# Nanobody design against a GST N-terminal domain-containing protein

The target is a GST N-terminal domain-containing protein, and the sequence used here may be just one domain of it.

Target sequence: MSVSSQTTSFSLYHHRSCPFCAYTRSAMKPIDIEVEERDIVRNPAYRSELINGGGRAQVPCLRIESKGKVRWLYESQDIVRYLQRHAAQSADHNQTA

Starting nanobody (VHH): QVQLVESGGGLVQAGGSLRLSCAASGFTISTYHMAWYRQAPGKEREWVAAIDSRGRLIKYADSVKGRFTISRDNAKNTVYLQMNSLKPEDTAVYYCYVEGDDFYWGQGTQVTVSA

This is the structural model for those sequences.
């Protein structure tokens, strides 16, 4: 059941009525990265996390935790691009001869 | 205090055009996605159009695609909805919307399209 060695964790803050969240979730499907989805309408605690950490309730937002540091990345296209790069780097790492 | 004020609504004949404005105050729209919703009498509020903070990703409801154009002018802190080829089915109160520290709605502007 082991996923590729993923030392970075990803959480996507979203809600299902958000068209940019729908775009992001659809674009993420082929990337093959584990991303926890945090619905800010269904769970108000996620909304509080997003405001306190990212600075505003805007969705979609990707929380990136690596090496004890947390980054908050807004904007659908930036999120998708980031995950694509991360998956490509992880795949290259796993493909050593 | 965050405030969204819609304007530009009115009565127009079918096939006509209107341009709605949403002036924001109490915050700067430049880092926010902005959207328009509408609510017809006796119906649920429905999403119409959305524009990302950079103005590069734009989405429309199928019912308005090709007829409505959302745009933003960050320098004027304002979002627009250009509505062309209006139909009686477009009759509704139109609301500007943003997610900040809370869910913010404007008070709305009435659009009435007569046959």
């Amino acid at each position: 059941m082991s996923v590729s060695s993923q030392t970075t964790s990803f959480s996507l803050y979203h809600h299902r009525s958000c068209p940019f969240c729908a775009y992001t979730r659809s674009a993420m499907k082929p990337i093959d990265i584990e991303v926890e989805e945090r619905d800010i309408v269904r769970n108000p605690a996620y909304r509080s996390e997003l405001i306190n950490g990212g600075g505003r309730a805007q969705v979609p937002c990707l929380r990136i935790e690596s090496k004890g540091k947390v980054r908050w990345l807004y904007e659908s296209q930036d999120i998708v691009r980031y995950l694509q790069r991360h998956a490509a780097q992880s795949a290259d790492h796993n493909q050593t001869a | 205090q965050v405030q969204l004020v819609e304007s530009g609504g009115g009565l127009v004949q079918a096939g006509g055009s209107l341009r709605l404005s949403c002036a924001a105050s109490g915050f700067t729209i430049s880092t926010y996605h902005m959207a328009w919703y509408r609510q017809a009498p006796g119906k649920e509020r429905e999403w119409v159009a959305a524009i990302d903070s950079r103005g590069r990703l734009i989405k429309y409801a199928d019912s308005v695609k090709g007829r409505f154009t959302i745009s933003r002018d960050n320098a004027k802190n304002t979002v627009y909805l250009q509505m062309n080829s209006l139909k009686p089915e477009d009759t509704a109160v139109y609301y500007c919307y943003v997610e900040g520290d809370d869910f913010y709605w404007g008070q709305g502007t009435q659009v009435t399209v007569s046959a």

Residues are numbered sequentially along each chain, not by an antibody scheme. The site spans target helix residues Pro19, Phe20, Tyr23, Arg47 and Ser76 to Asp78, along with loop residues including His15, Ile40, Arg56 to Pro60 and Glu75.

All structures and binding effects described here are computed predictions, however plausible, and none has been measured. Each design is made from the working design, the best so far, and compared with it.

## Asp52Glu

Binder Asp52, in CDR2, rests against target Phe20, close to the like charge of target Glu75. Lengthening it to glutamate is predicted to leave binding about the same, so it is not kept. Glu52 has the same neighbors, and the binder's Arg56 gains a salt bridge to target Asp78, with no evident benefit.

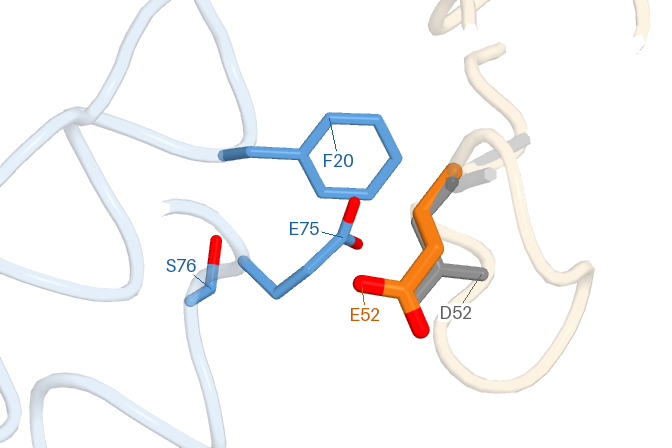
Asp52Glu beside target Phe20, Glu75 and Ser76, with the old side chain gray, the new one orange and target residues blue. Here and below, any dashes link polar atoms that lie close in one sampled model; the text goes by what most predictions agree on, which may be fewer bonds.

## Thr31Glu

In CDR1, Thr31 makes a backbone hydrogen bond to target Gln58. The calculation has no real preference between it and glutamate, and threonine stays. Glu31 turns to target Arg56, making a backbone hydrogen bond, side-chain contact and a salt bridge. The cost of taking charged groups out of water may cancel that gain.

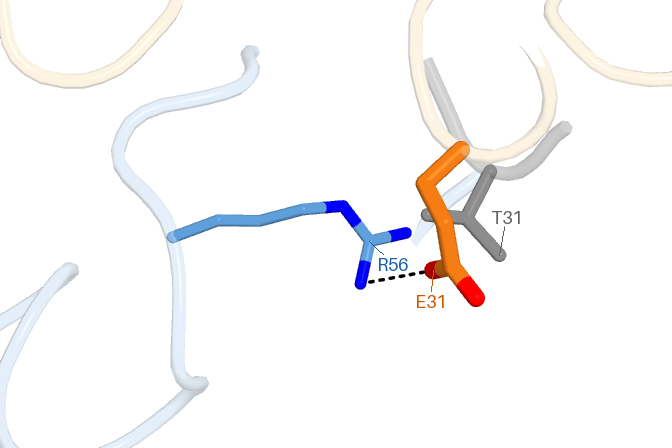
Thr31Glu with target Arg56.

## Asp52Gln

This replacement removes the charge from Asp52, which lies against target Phe20 and near Glu75. The design is expected to be a weaker binder and is dropped. It yields no reliable model of the complex. Since glutamate, of similar size, is tolerated, the lost charge is the likelier cause.

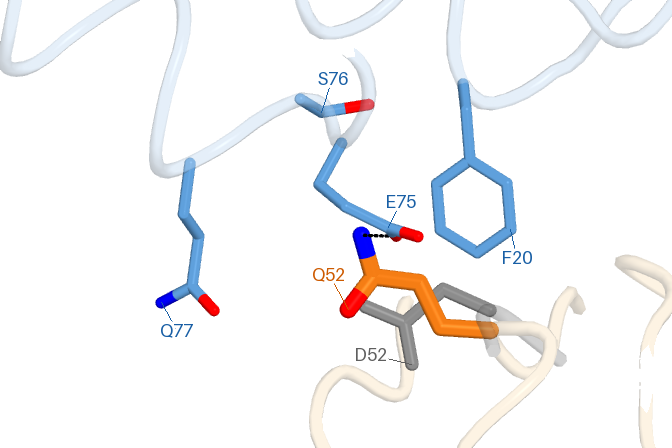
Asp52Gln with target Phe20, Glu75, Ser76 and Gln77.

## His33Glu

His33 of CDR1 touches target Phe20 and Gln58 and makes a backbone hydrogen bond to Gln58. Glutamate is expected neither to help nor to hurt, and is not adopted. It keeps Phe20 but trades Gln58 for hydrogen bonds to the side chain and backbone of target Ser76, while binder Glu99 gains contact with target Cys18. Repulsion from nearby Glu75 may offset the new bonds.

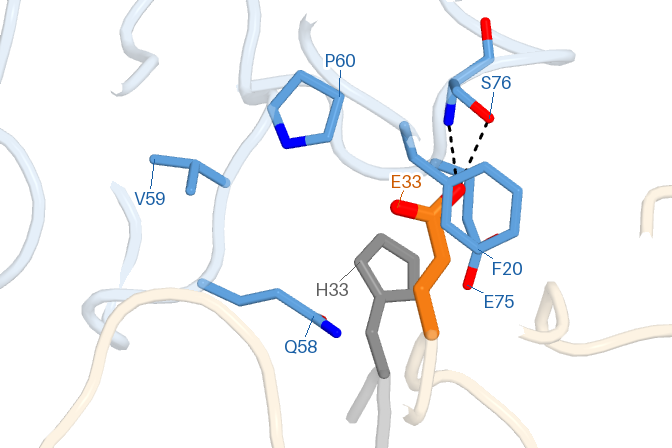
His33Glu among target Phe20, Gln58, Glu75 and Ser76.

## Gly100Gln

Gly100, in CDR3, forms a backbone-to-backbone hydrogen bond with target Ala57. With glutamine, predicted binding is essentially unchanged, and the working design stands. The bond survives, as expected for one that needs no side chain. Binder Asp102 gains a salt bridge to target Arg47 and binder Phe103 meets target Ile40, without a net advantage.

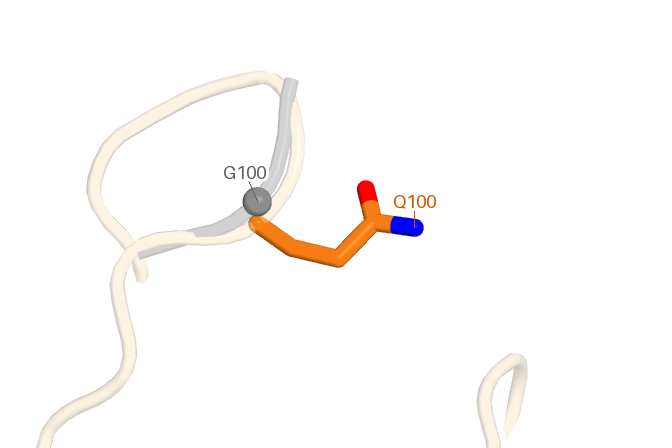
Gly100Gln, with no target residue near enough to be drawn.

## Leu57Tyr

CDR2 residue Leu57 lies on the rings of target Phe20 and Tyr23. Tyrosine is predicted to weaken binding, so leucine remains. The binder cannot be placed with confidence, leaving the cause uncertain, though the larger ring or its polar hydroxyl may suit this hydrophobic patch poorly.

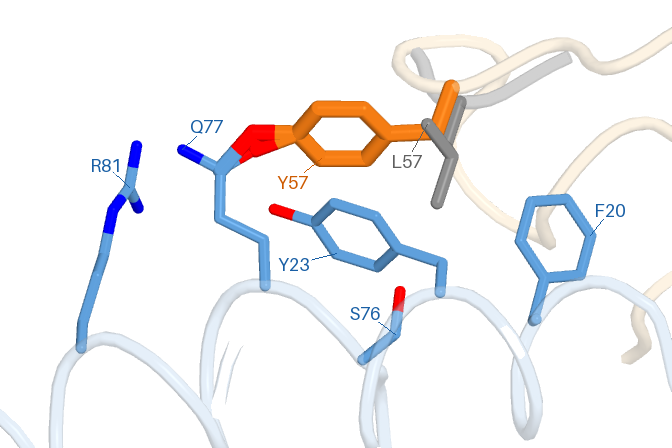
Leu57Tyr near target Phe20, Tyr23, Gln77 and Arg81.

## Arg54Ile, Leu57Ser and Phe103Asp

In CDR2, Arg54 forms a salt bridge with target Asp78, and Leu57 covers target Phe20 and Tyr23. Phe103 of CDR3 only grazes target Val41 and Arg47. The calculation disfavors the combined replacements, which are discarded. No dependable structure emerges. Losing a charge pair and a hydrophobic contact together could explain this, but no single replacement can be blamed.

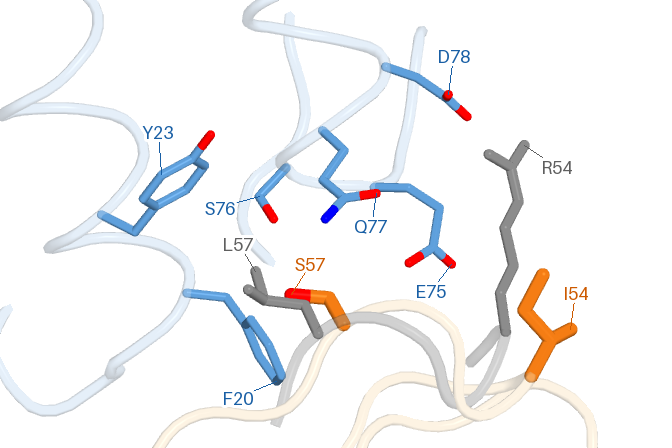
Leu57Ser and Arg54Ile with target Phe20, Tyr23, Glu75 and Asp78.

## Glu99Asp

Glu99 extends from CDR3 to hydrogen-bond with target His15. Shortening it to aspartate is expected to hurt, and glutamate is retained. The modelled complex is too uncertain to give contacts. Because the charge is the same, reach is probably what matters.

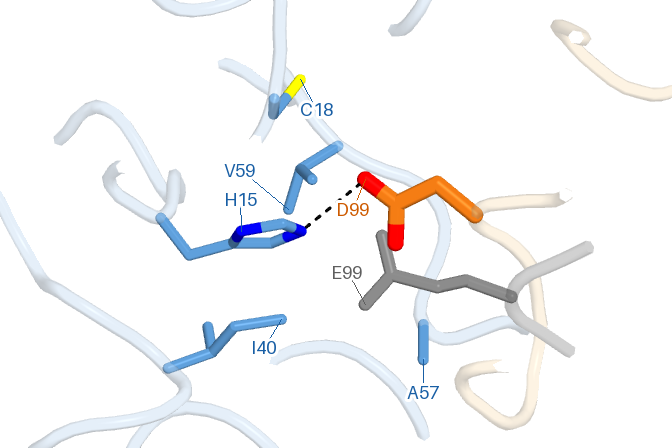
Glu99Asp with target His15, Cys18, Ala57 and Val59.

## Lys59Leu

Lys59, in CDR2, lies across target Pro19, Phe20 and Tyr23. Leucine is predicted to strengthen binding, and this becomes the working design. Leu59 touches the same residues, and binder Glu99 now also rests against target His15. The patch offers lysine no acidic partner, so leucine probably supplies the hydrophobic contact without the cost of partly burying a charge.

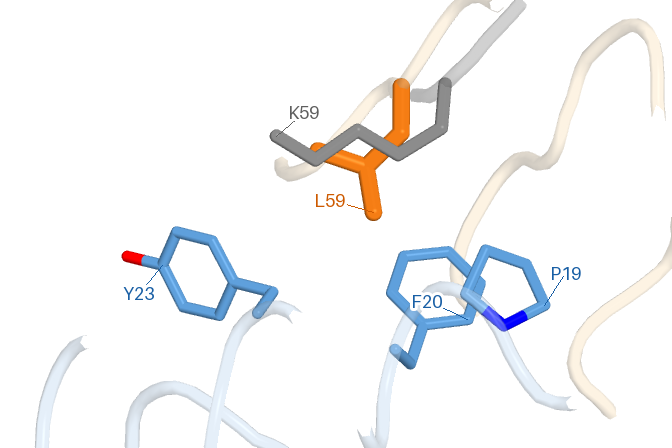
Lys59Leu against target Pro19, Phe20 and Tyr23.

## Arg54Val, Leu59Pro and Asp102Gly

Binder Arg54 pairs with target Asp78, Leu59 covers the Pro19, Phe20 and Tyr23 patch, and Asp102 of CDR3 just brushes target Arg47. With all three replaced, the design is expected to be a much weaker binder and is set aside. It has no trustworthy binding arrangement. Valine cannot form the salt bridge, proline may distort the strand and glycine may loosen CDR3, but these effects cannot be separated.

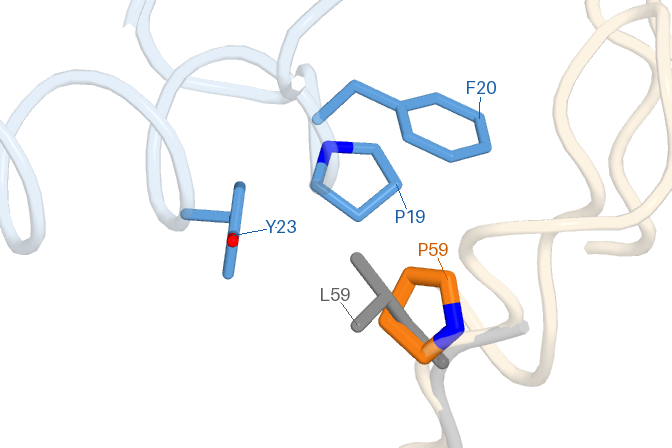
Leu59Pro with target Pro19, Phe20 and Tyr23.

## Asp102Thr

Asp102 has only marginal contact with target Arg47. Threonine makes little predicted difference and is not carried forward. Its contact with Arg47 is just as faint, suggesting that this position contributes little in the working design.

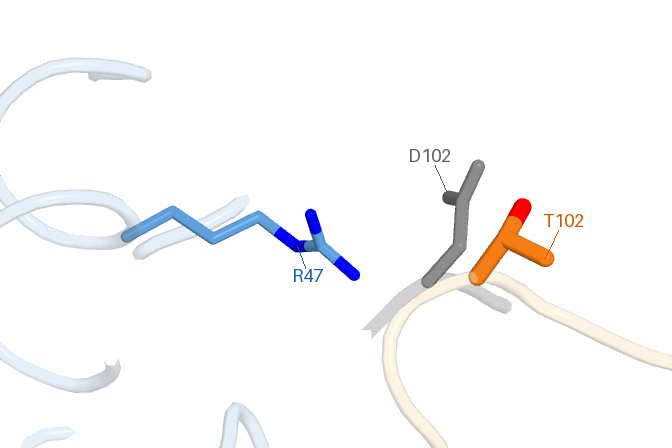
Asp102Thr beside target Arg47.

## Leu57Phe

Leu57 now contacts target Gln77 as well as Phe20 and Tyr23. The calculation rates phenylalanine about level with it, so leucine stays. Phe57 keeps these contacts, although binder Leu59 loses touch with Tyr23. A ring apparently fits here, which points to the hydroxyl as the likely problem with tyrosine.

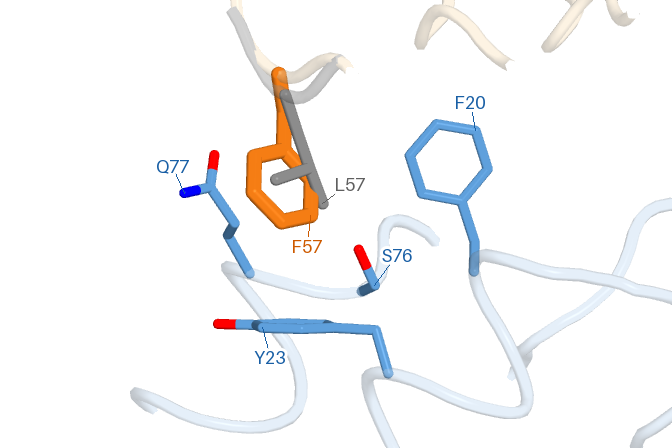
Leu57Phe with target Phe20, Tyr23, Ser76 and Gln77.

## Tyr32Phe

Tyr32 of CDR1 leans on target Arg56. Removing its hydroxyl is expected to have little effect on binding, and the replacement is not kept. Phe32 gives up Arg56 and only skims target Gln58, so the Arg56 contact seems dispensable.

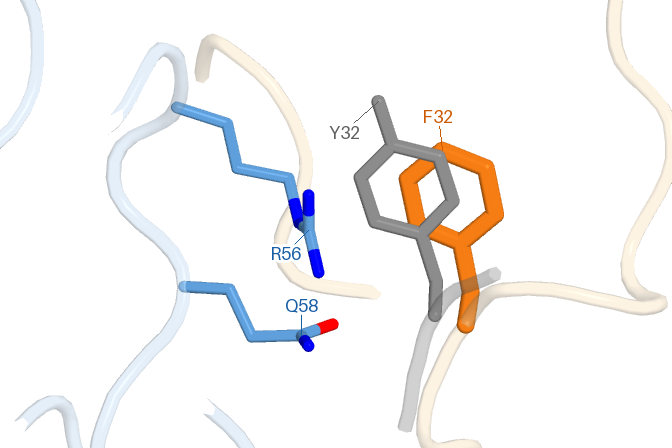
Tyr32Phe near target Arg56 and Gln58.

## His33Gln

His33 sits against target Phe20 and Gln58, with a backbone hydrogen bond to the latter. Glutamine is favored by the calculation and joins Leu59 in the working design.

Gln33 preserves those contacts and adds a hydrogen bond to the backbone of target Val59. Binder Glu99 shifts from target His15 to Gln58 and also bonds to the Val59 backbone, while binder Phe103 loses contact with target Val41. A flexible, neutral amide probably meets this loop better than a rigid histidine ring, and unlike glutamate it brings no negative charge toward Glu75.

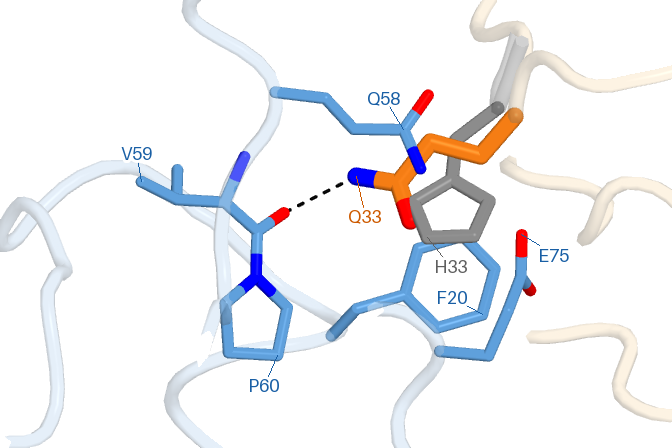
His33Gln with target Phe20, Gln58, Val59 and Glu75.

## Tyr32His

Histidine replaces Tyr32, the binder ring resting on target Arg56. Predicted binding stays about level, and the working design is unchanged. His32 makes the same contact, another sign that this position accepts different rings.

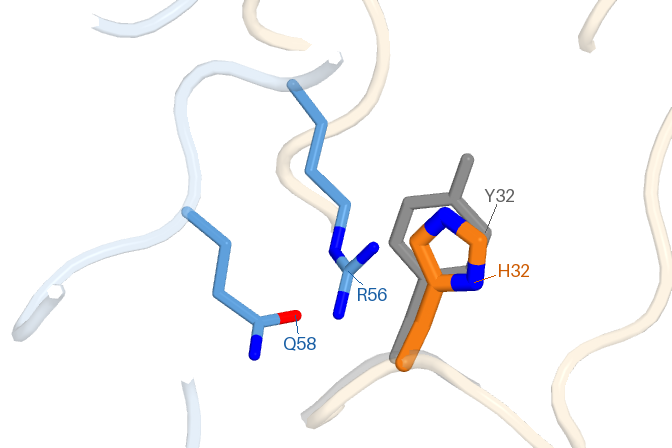
Tyr32His with target Arg56 and Gln58.

## Tyr32His, Ala50Val and Gly100Asp

Binder Tyr32 touches target Arg56, Ala50 of CDR2 touches target Phe20, and Gly100 bonds through its backbone to target Ala57. Together the replacements are expected to give a stronger binder, and all three enter the working design.

His32 and Asp100 keep the old contacts, while Val50 reaches target Pro19 as well as Phe20. Valine may fill the hydrophobic patch more fully, and aspartate may suit the nearby target arginines. Tyr32His alone is neutral in the calculation, but the other two are never tried singly, so the credit belongs to the set.

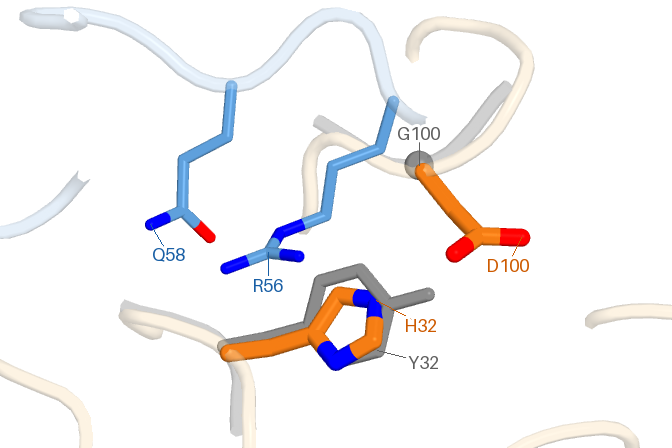
Gly100Asp and Tyr32His with target Arg56 and Gln58.

## His32Asp, Ile51Phe and Glu99Thr

Binder His32 contacts target Arg56, and Ile51 of CDR2 scarcely meets target Phe20. Glu99 lies against target Gln58 and bonds to the Val59 backbone. Replacing all three is predicted to weaken binding greatly, and none is kept. The complex cannot be modelled reliably. A shorter residue at 99 echoes Glu99Asp, but losing the ring at 32 or adding bulk at 51 could also be responsible.

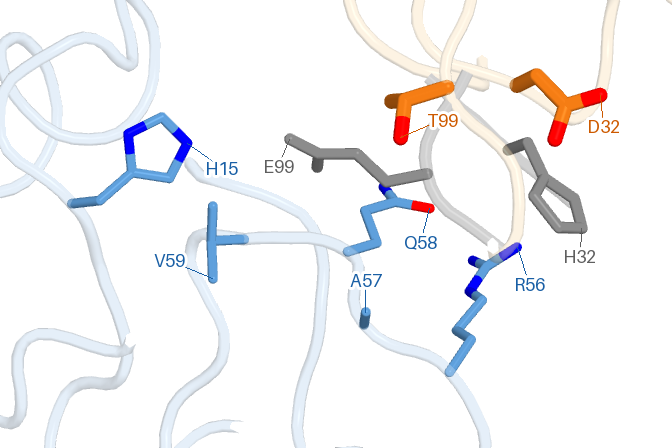
Glu99Thr and His32Asp with target His15, Arg56, Gln58 and Val59.

## Asp52Gln in the updated working design

Binder Asp52 still sits against target Phe20 and near Glu75. Glutamine is again disfavored by the calculation and left out. This time its contacts can be read: Gln52 touches Phe20 and Glu75 and hydrogen-bonds to target Ser76. These look favorable and do not explain the result.

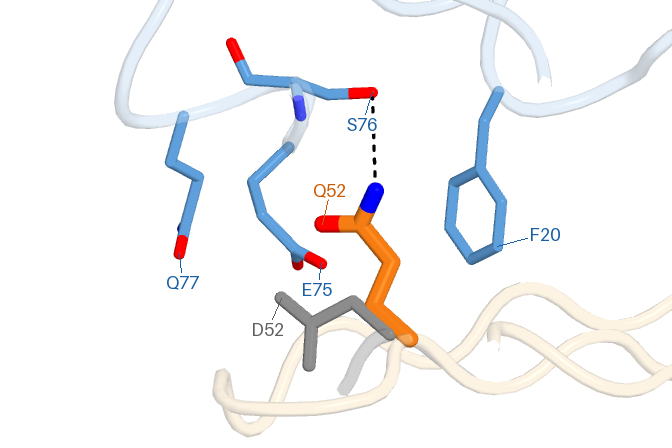
Asp52Gln in the updated design, with target Phe20, Glu75, Ser76 and Gln77.

## Asp52Thr

Threonine puts a small, neutral side chain in place of Asp52, next to target Phe20 and Glu75. It is expected to hurt, so aspartate remains. Thr52 keeps the Phe20 contact, but binder Arg54 loses its salt bridge to target Asp78. Of the replacements tried here, only the acidic one is tolerated. A carboxylate may help organize the arginine-bearing CDR2 loop, outweighing any repulsion from Glu75.

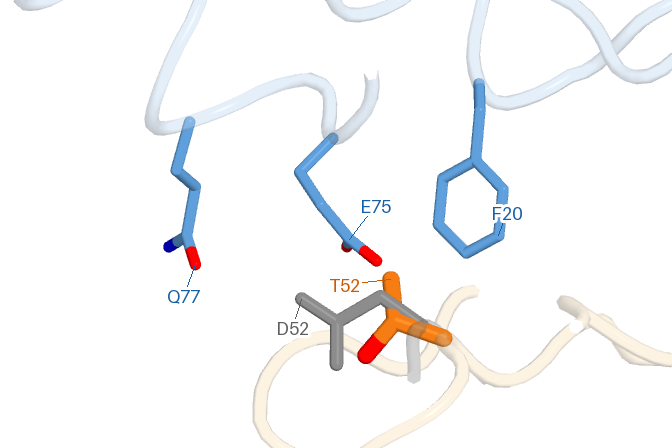
Asp52Thr with target Phe20, Glu75 and Gln77.

## The final design

The best design overall carries Tyr32His, His33Gln, Ala50Val, Lys59Leu and Gly100Asp. It is expected to be a much stronger binder than the starting nanobody, and its interface is modelled with confidence.

Final sequence: QVQLVESGGGLVQAGGSLRLSCAASGFTISTHQMAWYRQAPGKEREWVAVIDSRGRLILYADSVKGRFTISRDNAKNTVYLQMNSLKPEDTAVYYCYVEDDDFYWGQGTQVTVSA

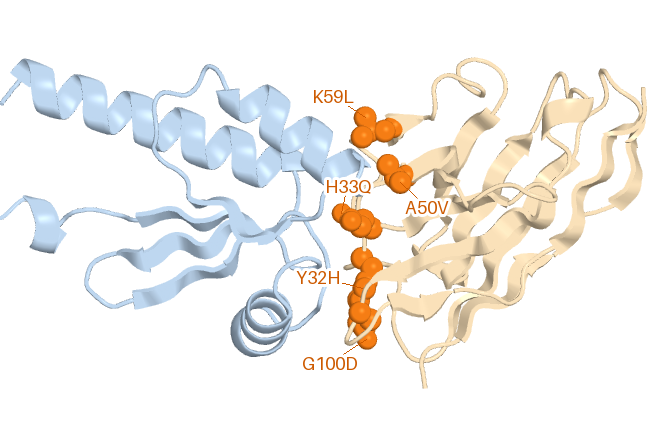
The whole final complex, with the target pale blue, the binder pale orange and side chains that differ from the start as orange spheres.

## What this target wants from a binder

The predictions favor nonpolar side chains over target Pro19, Phe20 and Tyr23. Binder Trp47, Val50, Leu57 and Leu59 cover this patch. Leucine is preferred to lysine at 59, and position 57 accepts leucine or phenylalanine, whereas tyrosine is disfavored.

Along the target loop from Arg56 to Val59, they favor hydrogen bonds to the backbone, supplied by a neutral glutamine at binder position 33 and a full-length glutamate at 99. The backbone at 100 bonds to target Ala57 whether the residue is glycine, glutamine or aspartate. Binder positions 31, 32 and 102 tolerate the single replacements tried, and an added salt bridge does not by itself improve predicted binding.

Near target Glu75 and Asp78, the favored arrangement is an acidic residue at binder position 52, with Ser53 bonding to Glu75 and Arg54 pairing with Asp78. Both designs that replace Arg54 are disfavored, though each carries other changes. The predictions argue against neutralizing position 52, shortening position 99, or removing the Arg54 salt bridge together with hydrophobic cover on the patch.